Shaping a minibinder against a Nocardioides barstar family protein

The target was a barstar family protein from Nocardioides, possibly one domain of a longer chain. Its site combined exposed aromatic side chains with several acidic ones, spread over loops, strands and a helix.

Target sequence: MSGLAALLAGHTPPGVYQWHNAAPAADVQHAVEHAGWTFRYLDGWTLEDQESFLKSAAACLDADPPSDVESLADCLGGLEVGDHGMVLLWDGWSPLCRQDEGTFRKAVEVFRRRATASEGGPLAVVLRGEGPEIDLEELPIKH

Starting binder, 81 residues: MSEEKKLAVKAALRRFVYFVLRGGAYDPSDVEFLRDILRNGSPEDRRFVIESLFDAAEFMFGDGAERFFREKEEKIKVLFQ

Predicted structure:
């Protein structure tokens, strides 16, 4: 929980991070919402291809599924993040990464573009799981 | 079992394997769900759960799956109690 606590306290900039914490998702949601952040949960444990990923990601964002990963950016552009911002927890990223690496890389890129954009409010996308080595910073404990 | 239930089994086992790996608090409802099938399900359903457990470890670790099962045997036994 310590990396998440630092993020919720405002010590970690918006971005896309990996995280190896093992707290139940309900406890993560409670902590995020208690801190005044909006919480969105992407259950990735069965997502192994573009079609299933886009369907679930769009549902997570209260949007219709786009036809490609790049069009997911439109869903993210309309996102309402609340007063402190939003934490999007992508739980179980490695099935997509192993079975459709191209879709995975594009998705991370789309999330990163939105998370670091100057418009739309703060977004932190947190990838939790175990899998192949990926080029994402671990959610920092403190600055 | 239904396709929806099969997906739920896969997800529960991938979560279970991850949380066992990280030494965390696995979700008791996942364990109850899996135990019910292992105790009370048809031979076909029990086989699907067991195969899905091995598949989850292979998705997570690849070649390291055998080490995972050997090193985490006591925690994995929770499913079979």
């Amino acid at each position: 929980m310590s990396g998440l606590a630092a993020l919720l306290a405002g010590h970690t900039p918006p971005g896309v991070y990996q995280w190896h914490n093992a707290a139940p998702a309900a406890d993560v949601q409670h902590a995020v919402e208690h801190a005044g952040w909006t919480f969105r949960y992407l259950d990735g444990w069965t997502l192994e291809d573009q079609e299933s990923f886009l369907k679930s990601a769009a549902a997570c964002l209260d949007a219709d599924p786009p036809s490609d990963v790049e069009s997911l950016a439109d869903c993210l552009g309309g996102l309402e993040v609340g007063d402190h911002g939003m934490v999007l927890l992508w739980d179980g990223w490695s099935p997509l990464c192993r079975q459709d690496e191209g879709t995975f890389r594009k998705a991370v890129e789309v999330f990163r573009r939105r998370a670091t954009a100057s418009e739309g409010g703060p977004l932190a996308v947190v990838l939790r799981g175990e899998g192949p080595e990926i080029d994402l910073e671990e959610l920092p404990i403190k600055h | 079992m239904s396709e929806e239930k099969k997906l739920a089994v896969k997800a529960a086992l991938r979560r279970f394997v991850y949380f066992v790996l990280r030494g965390g608090a696995y979700d008791p409802s996942d364990v109850e769900f899996l135990r019910d099938i292992l105790r009370n399900g048809s031979p076909e359903d029990r086989r699907f759960v067991i195969e899905s457990l091995f598949d989850a470890a292979e998705f997570m670790f690849g070649d390291g799956a055998e080490r995972f099962f050997r090193e985490k045997e006591e925690k994995i036994k929770v499913l079979f109690q």

The binder laid its first helix across the target's W45, reaching from T46 to H20 and E130, while its third helix met P95 and Q99. All structures and binding effects here were predicted by computer, not measured. A script chose the mutations, and each round built on the running best.

Round 1 changed R to Q at position 14 and Y to H at position 18. R14 had touched the target's W45 and P95 and formed a salt bridge with E48, while Y18 had hydrogen-bonded to the H20 and N21 backbone and lain against W45 and R128 through E130. I'd call the pair a heavy loser for predicted binding. No reliable pose emerged, perhaps because a charge and a broad ring went together.

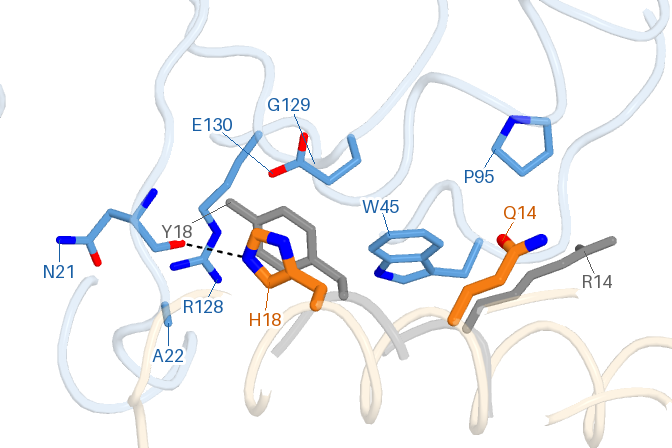
Binder R14Q and Y18H near target W45, P95 and E130, with old side chains gray, new ones orange and target residues blue. In every panel, a dashed line is a polar contact in that particular model; the text follows the consensus of the predictions, so the two can differ.

Round 2 tried R to S at position 14 and F to Y at position 59, where F59 had contacted the target's E48, P95, R98 and Q99. The prediction was weaker binding. S14 still touched W45 but lacked arginine's salt bridge and backbone hydrogen bond, and Y59 touched only R98. Either loss could have been responsible.

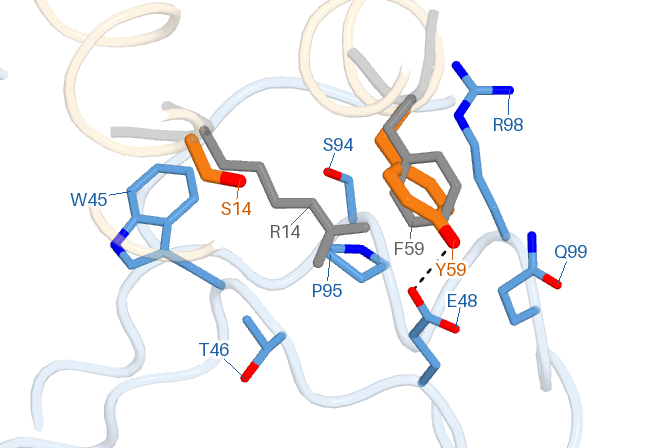
Binder R14S and F59Y beside target W45, E48, P95 and R98.

Round 3 combined Y to R at position 18 with R to Y at position 22. R22 had rested on the target's H20 and paired with E130. Grafting these onto the running best greatly loosened its modelled grip, leaving no dependable pose. Arginine may have been a poor substitute for the ring against W45, though neither mutation was tested alone.

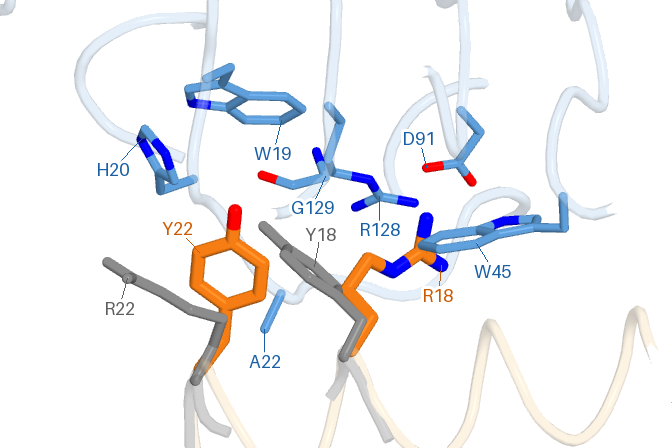
Binder Y18R and R22Y, overlaid on the earlier pose, near target H20, W45 and R128.

Round 4 changed G to F at position 23, which had made no steady contact with the target. I'd call this a big predicted winner, and it became the running best. F23 covered the target's H20, N21 and A22, probably burying surface that glycine had left open. The binder's R15 also gained a hydrogen bond to target Y41 and its D27 reached P24, while R14 lost P95 and Y18 lost H20.

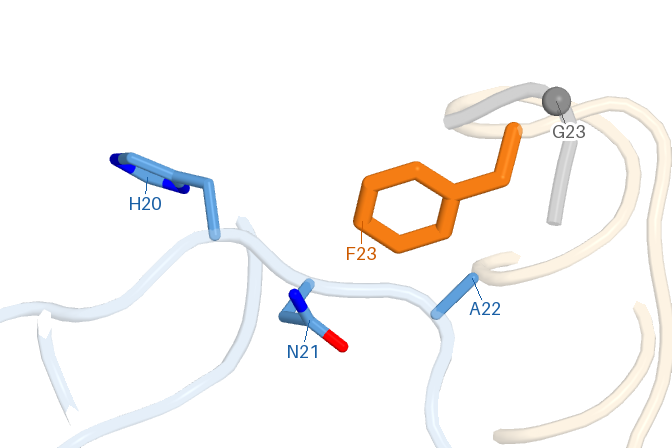
Binder G23F beside target H20, N21 and A22.

Round 5 changed F to T at position 23, replacing the ring on that loop. Computed binding weakened sharply. T23 only grazed the target's A22, and the bond from binder R15 to target Y41 disappeared. A short, branched side chain apparently could not cover the loop.

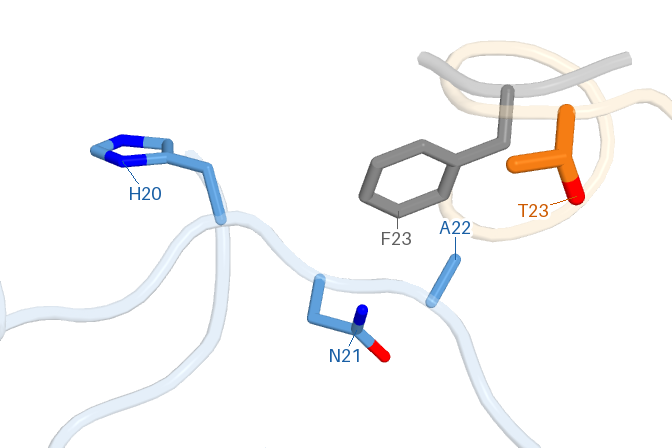
Binder F23T beside target H20, N21 and A22.

Round 6 tried R to V at position 22, where arginine now just leaned on the target's H20. This left the predicted grip about the same, and R22 stayed. V22 merely brushed the target's E130, suggesting that the arginine had been contributing little.

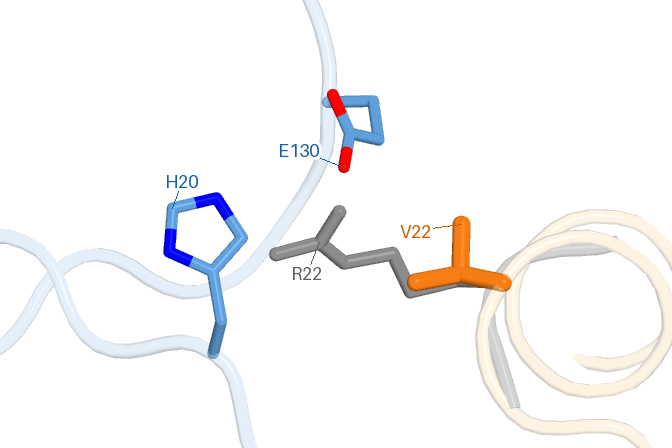
Binder R22V near target H20 and E130.

Round 7 paired Y to R at position 18 with F to N at position 23. Y18 had covered the target's W45 and R128 through E130, and F23 the H20 loop. I'd call this a major loser in the modelling, which found no convincing pose. Trading both rings for polar side chains likely removed too much packing.

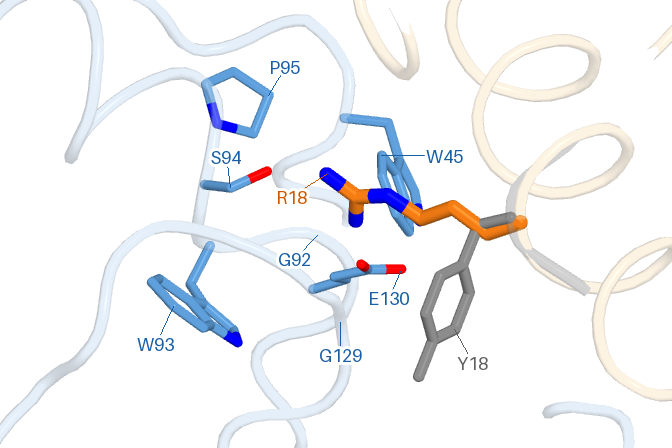
Binder Y18R, overlaid on the earlier pose, near target W45, G129 and E130.

Round 8 changed D to A at position 27, a loop residue resting on the target's P24. Predicted binding weakened. A27 still touched P24, and the binder's F59 gained contact with target Q99, so the contacts did not explain the drop.

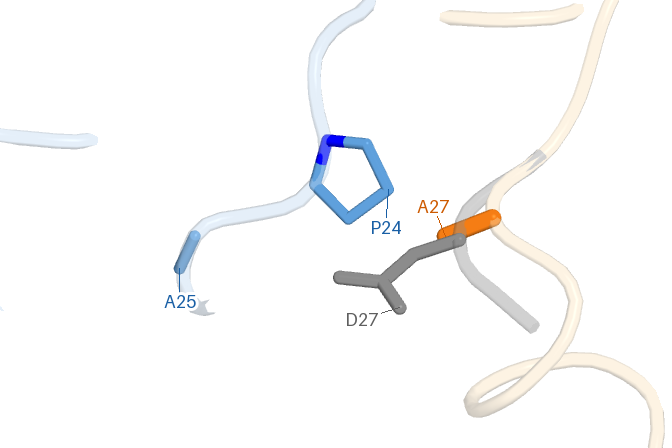
Binder D27A beside target P24 and A25.

Round 9 made R to W at position 14 and Y to M at position 18. Both old residues had flanked the target's W45, with R14 also pairing with E48. Grafting these on loosened the computed grip drastically, and no trustworthy pose remained. Hydrophobic bulk seemingly could not replace the original charge and shape.

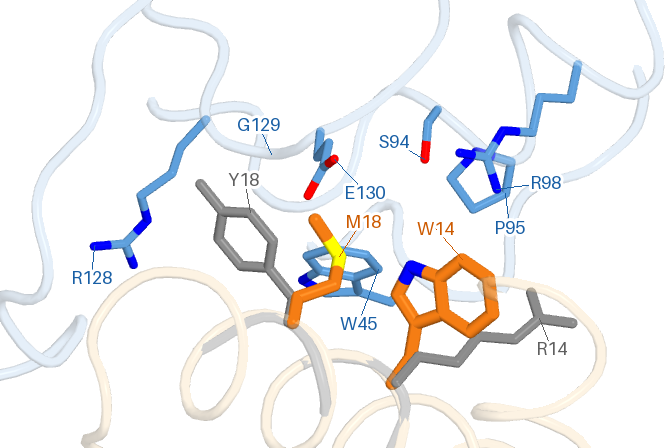
Binder R14W and Y18M, overlaid on the earlier pose, near target W45, P95 and R128.

Round 10 changed R to L at position 15. R15 had hydrogen-bonded to the target's Y41, formed a salt bridge with D43 and lain against W45. I'd call it a severe predicted loser, with no settled pose. Leucine could offer packing but neither polar interaction, which probably explained the loss.

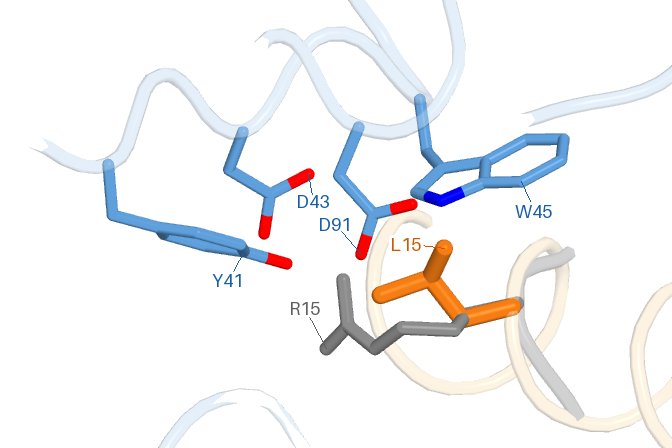
Binder R15L, overlaid on the earlier pose, near target Y41, D43, W45 and D91.

Round 11 combined A to D at position 11 with Y to F at position 18. A11 had lightly touched the target's D43, W45 and T46, and Y18 had spanned W45 to E130. Modelled binding was far weaker, without a credible pose. Aspartate may have repelled D43, but the missing tyrosine hydroxyl could also have mattered.

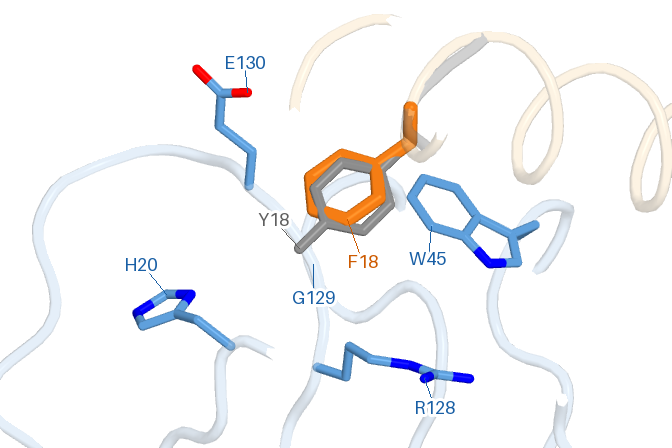
Binder Y18F, overlaid on the earlier pose, near target W45, R128 and E130.

Round 12 tried A to S at position 11, next to the target's D43, and R to Y at position 22, which had rested on H20. Grafting them on improved the predicted grip, and both were carried forward. S11 hydrogen-bonded to D43, a natural job for a small hydroxyl, and Y22 lay against E130. The binder's R15 added a salt bridge to target D91, though F59 lost its backbone bond to R98. The credit could not be divided.

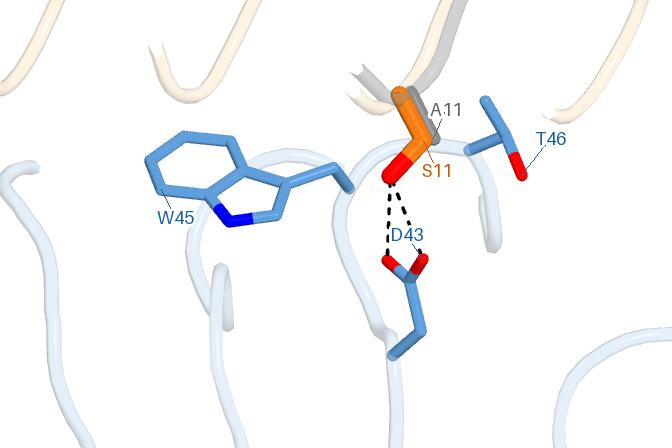
Binder A11S beside target D43, W45 and T46.

Round 13 changed F to L at position 19 and M to L at position 60. F19 had touched the target's A22 and R128, and M60 had touched E130. I'd call the pair a predicted winner, and both joined the running best. L19 kept A22, while L60 settled against W45. A leucine may have suited that tryptophan better than methionine suited the glutamate, but both mutations came together, and the binder's L7 and Y18 lost T46 and R128 respectively.

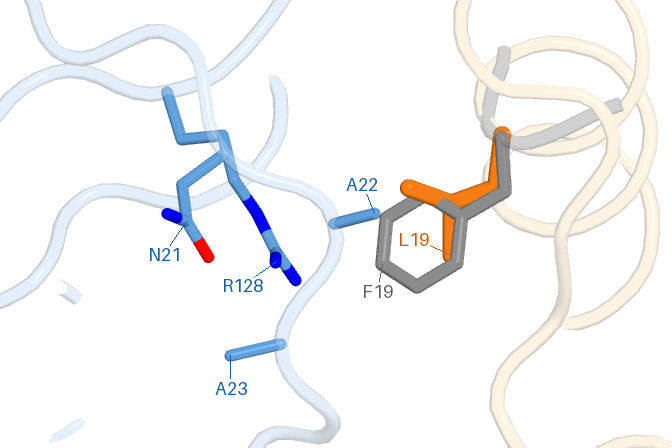
Binder F19L near target A22 and R128.

Round 14 made F to Y at position 23, on the target's H20 loop, and F to L at position 59, which had sat on P95 and Q99. The prediction was weaker binding. Y23 gained a hydrogen bond to the N21 backbone but left H20, L59 made no lasting contact, and the binder's L60 came off W45. The lost packing plausibly outweighed the new bond.

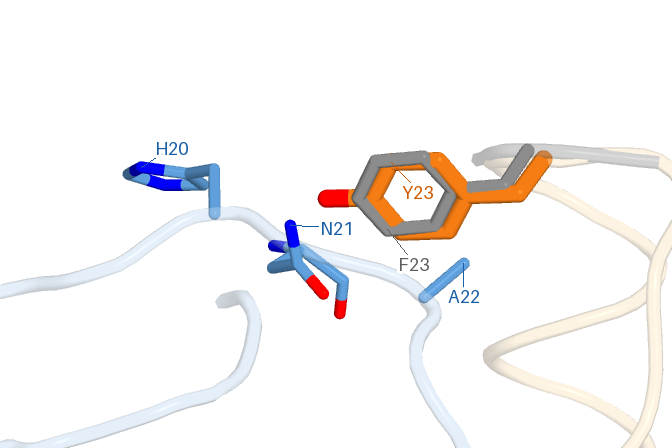
Binder F23Y beside target H20, N21 and A22.

Round 15 changed R to E at position 15, where arginine now engaged the target's Y41, D43, W45 and D91. This greatly loosened the modelled grip, and no reliable pose was found. Besides losing the salt bridges, glutamate would likely have been repelled by the aspartates.

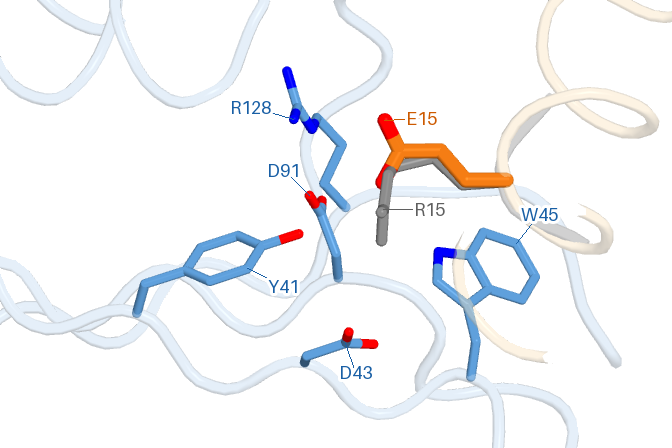
Binder R15E near target Y41, D43, W45 and D91.

Round 16 tried R to W at position 15, replacing the same partner of the target's Y41, D43 and D91. I'd call it another heavy loser for predicted binding. W15 packed against the target's W45 and R128 but made none of arginine's polar bonds, and the binder's D27 and P28 pulled away from target P24. Some gains elsewhere evidently could not make up for the missing charge.

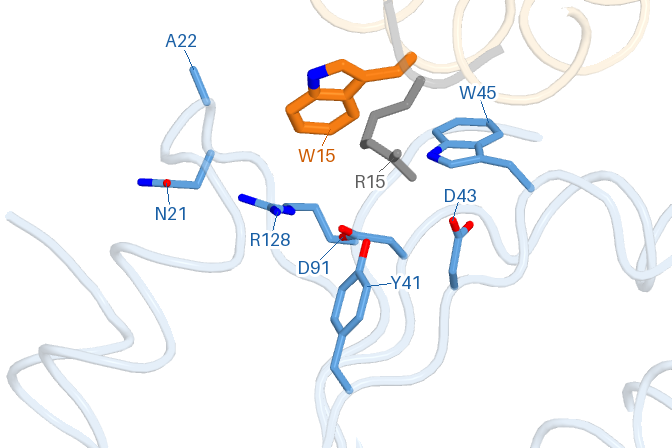
Binder R15W near target D43, W45, D91 and R128.

Round 17 paired S to V at position 11 with F to M at position 23. S11 had bonded to the target's D43, and F23 had covered H20 through A22. Computed binding fell steeply, with no dependable pose. Valine could not donate that hydrogen bond and methionine lacked a flat face, so either might have been at fault.

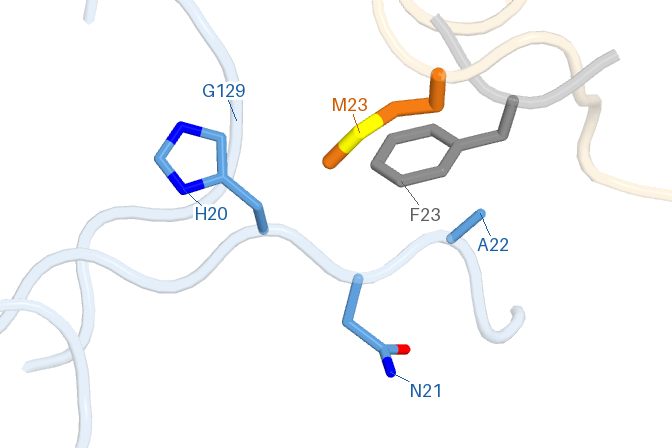
Binder F23M beside target H20, N21 and A22.

Round 18 changed R to M at position 15 and Y to R at position 18. R15 had paired with the target's D43 and D91, and Y18 had lain on W45, G129 and E130. Grafting these on loosened the predicted grip severely, leaving no convincing pose. An arginine one helical turn along apparently could not stand in for R15, at least at the cost of the tyrosine.

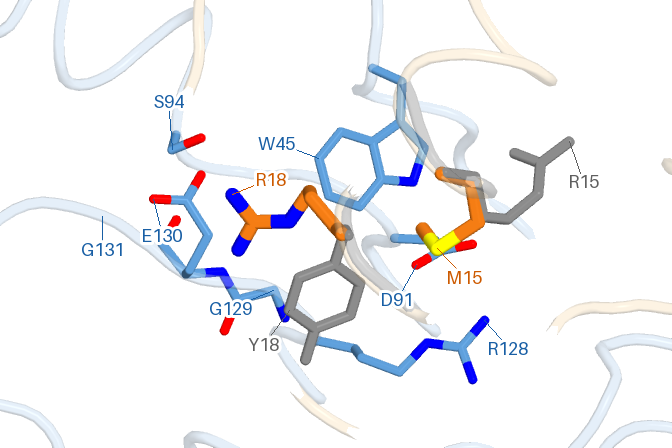
Binder R15M and Y18R, overlaid on the earlier pose, near target W45, D91 and E130.

The overall best was the round 13 design, carrying A11S, F19L, R22Y, G23F and M60L. It had a confidently modelled interface and was predicted to bind far better than the start.

Final binder: MSEEKKLAVKSALRRFVYLVLYFGAYDPSDVEFLRDILRNGSPEDRRFVIESLFDAAEFLFGDGAERFFREKEEKIKVLFQ

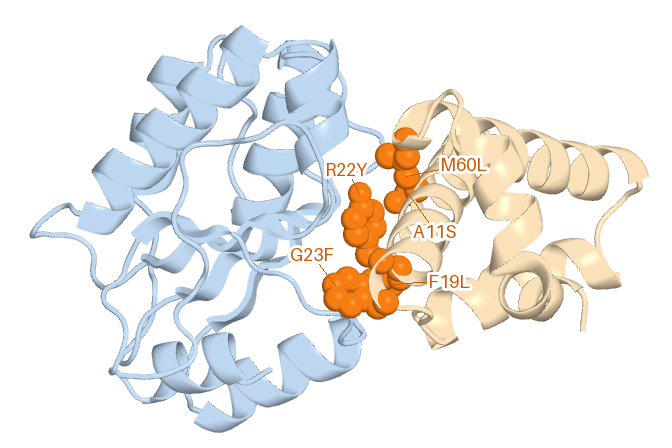
The final complex, target pale blue and binder pale orange, with side chains that differ from the start as orange spheres.

For this target, the predictions favored surrounding W45 with the binder's R14, R15, Y18 and L60 while matching the nearby acids. The clearest need was arginine at position 15, facing the target's Y41, D43 and D91, since leucine, glutamate and tryptophan each did far worse on their own. Next came phenylalanine at position 23 over the target's H20 loop, where glycine and threonine were far poorer.

The predictions also favored keeping the binder's R14 opposite target E48, Y18 across W45 and E130, and F59 on P95 and Q99, although these were only changed in pairs. Aspartate beat alanine at binder position 27. S11 with Y22, and L19 with L60, helped as pairs, and position 22 looked tolerant. The things to avoid were acidic side chains facing the target's D43, hydrophobic replacements for the arginines at 14 and 15, and giving up the rings at 18, 23 and 59.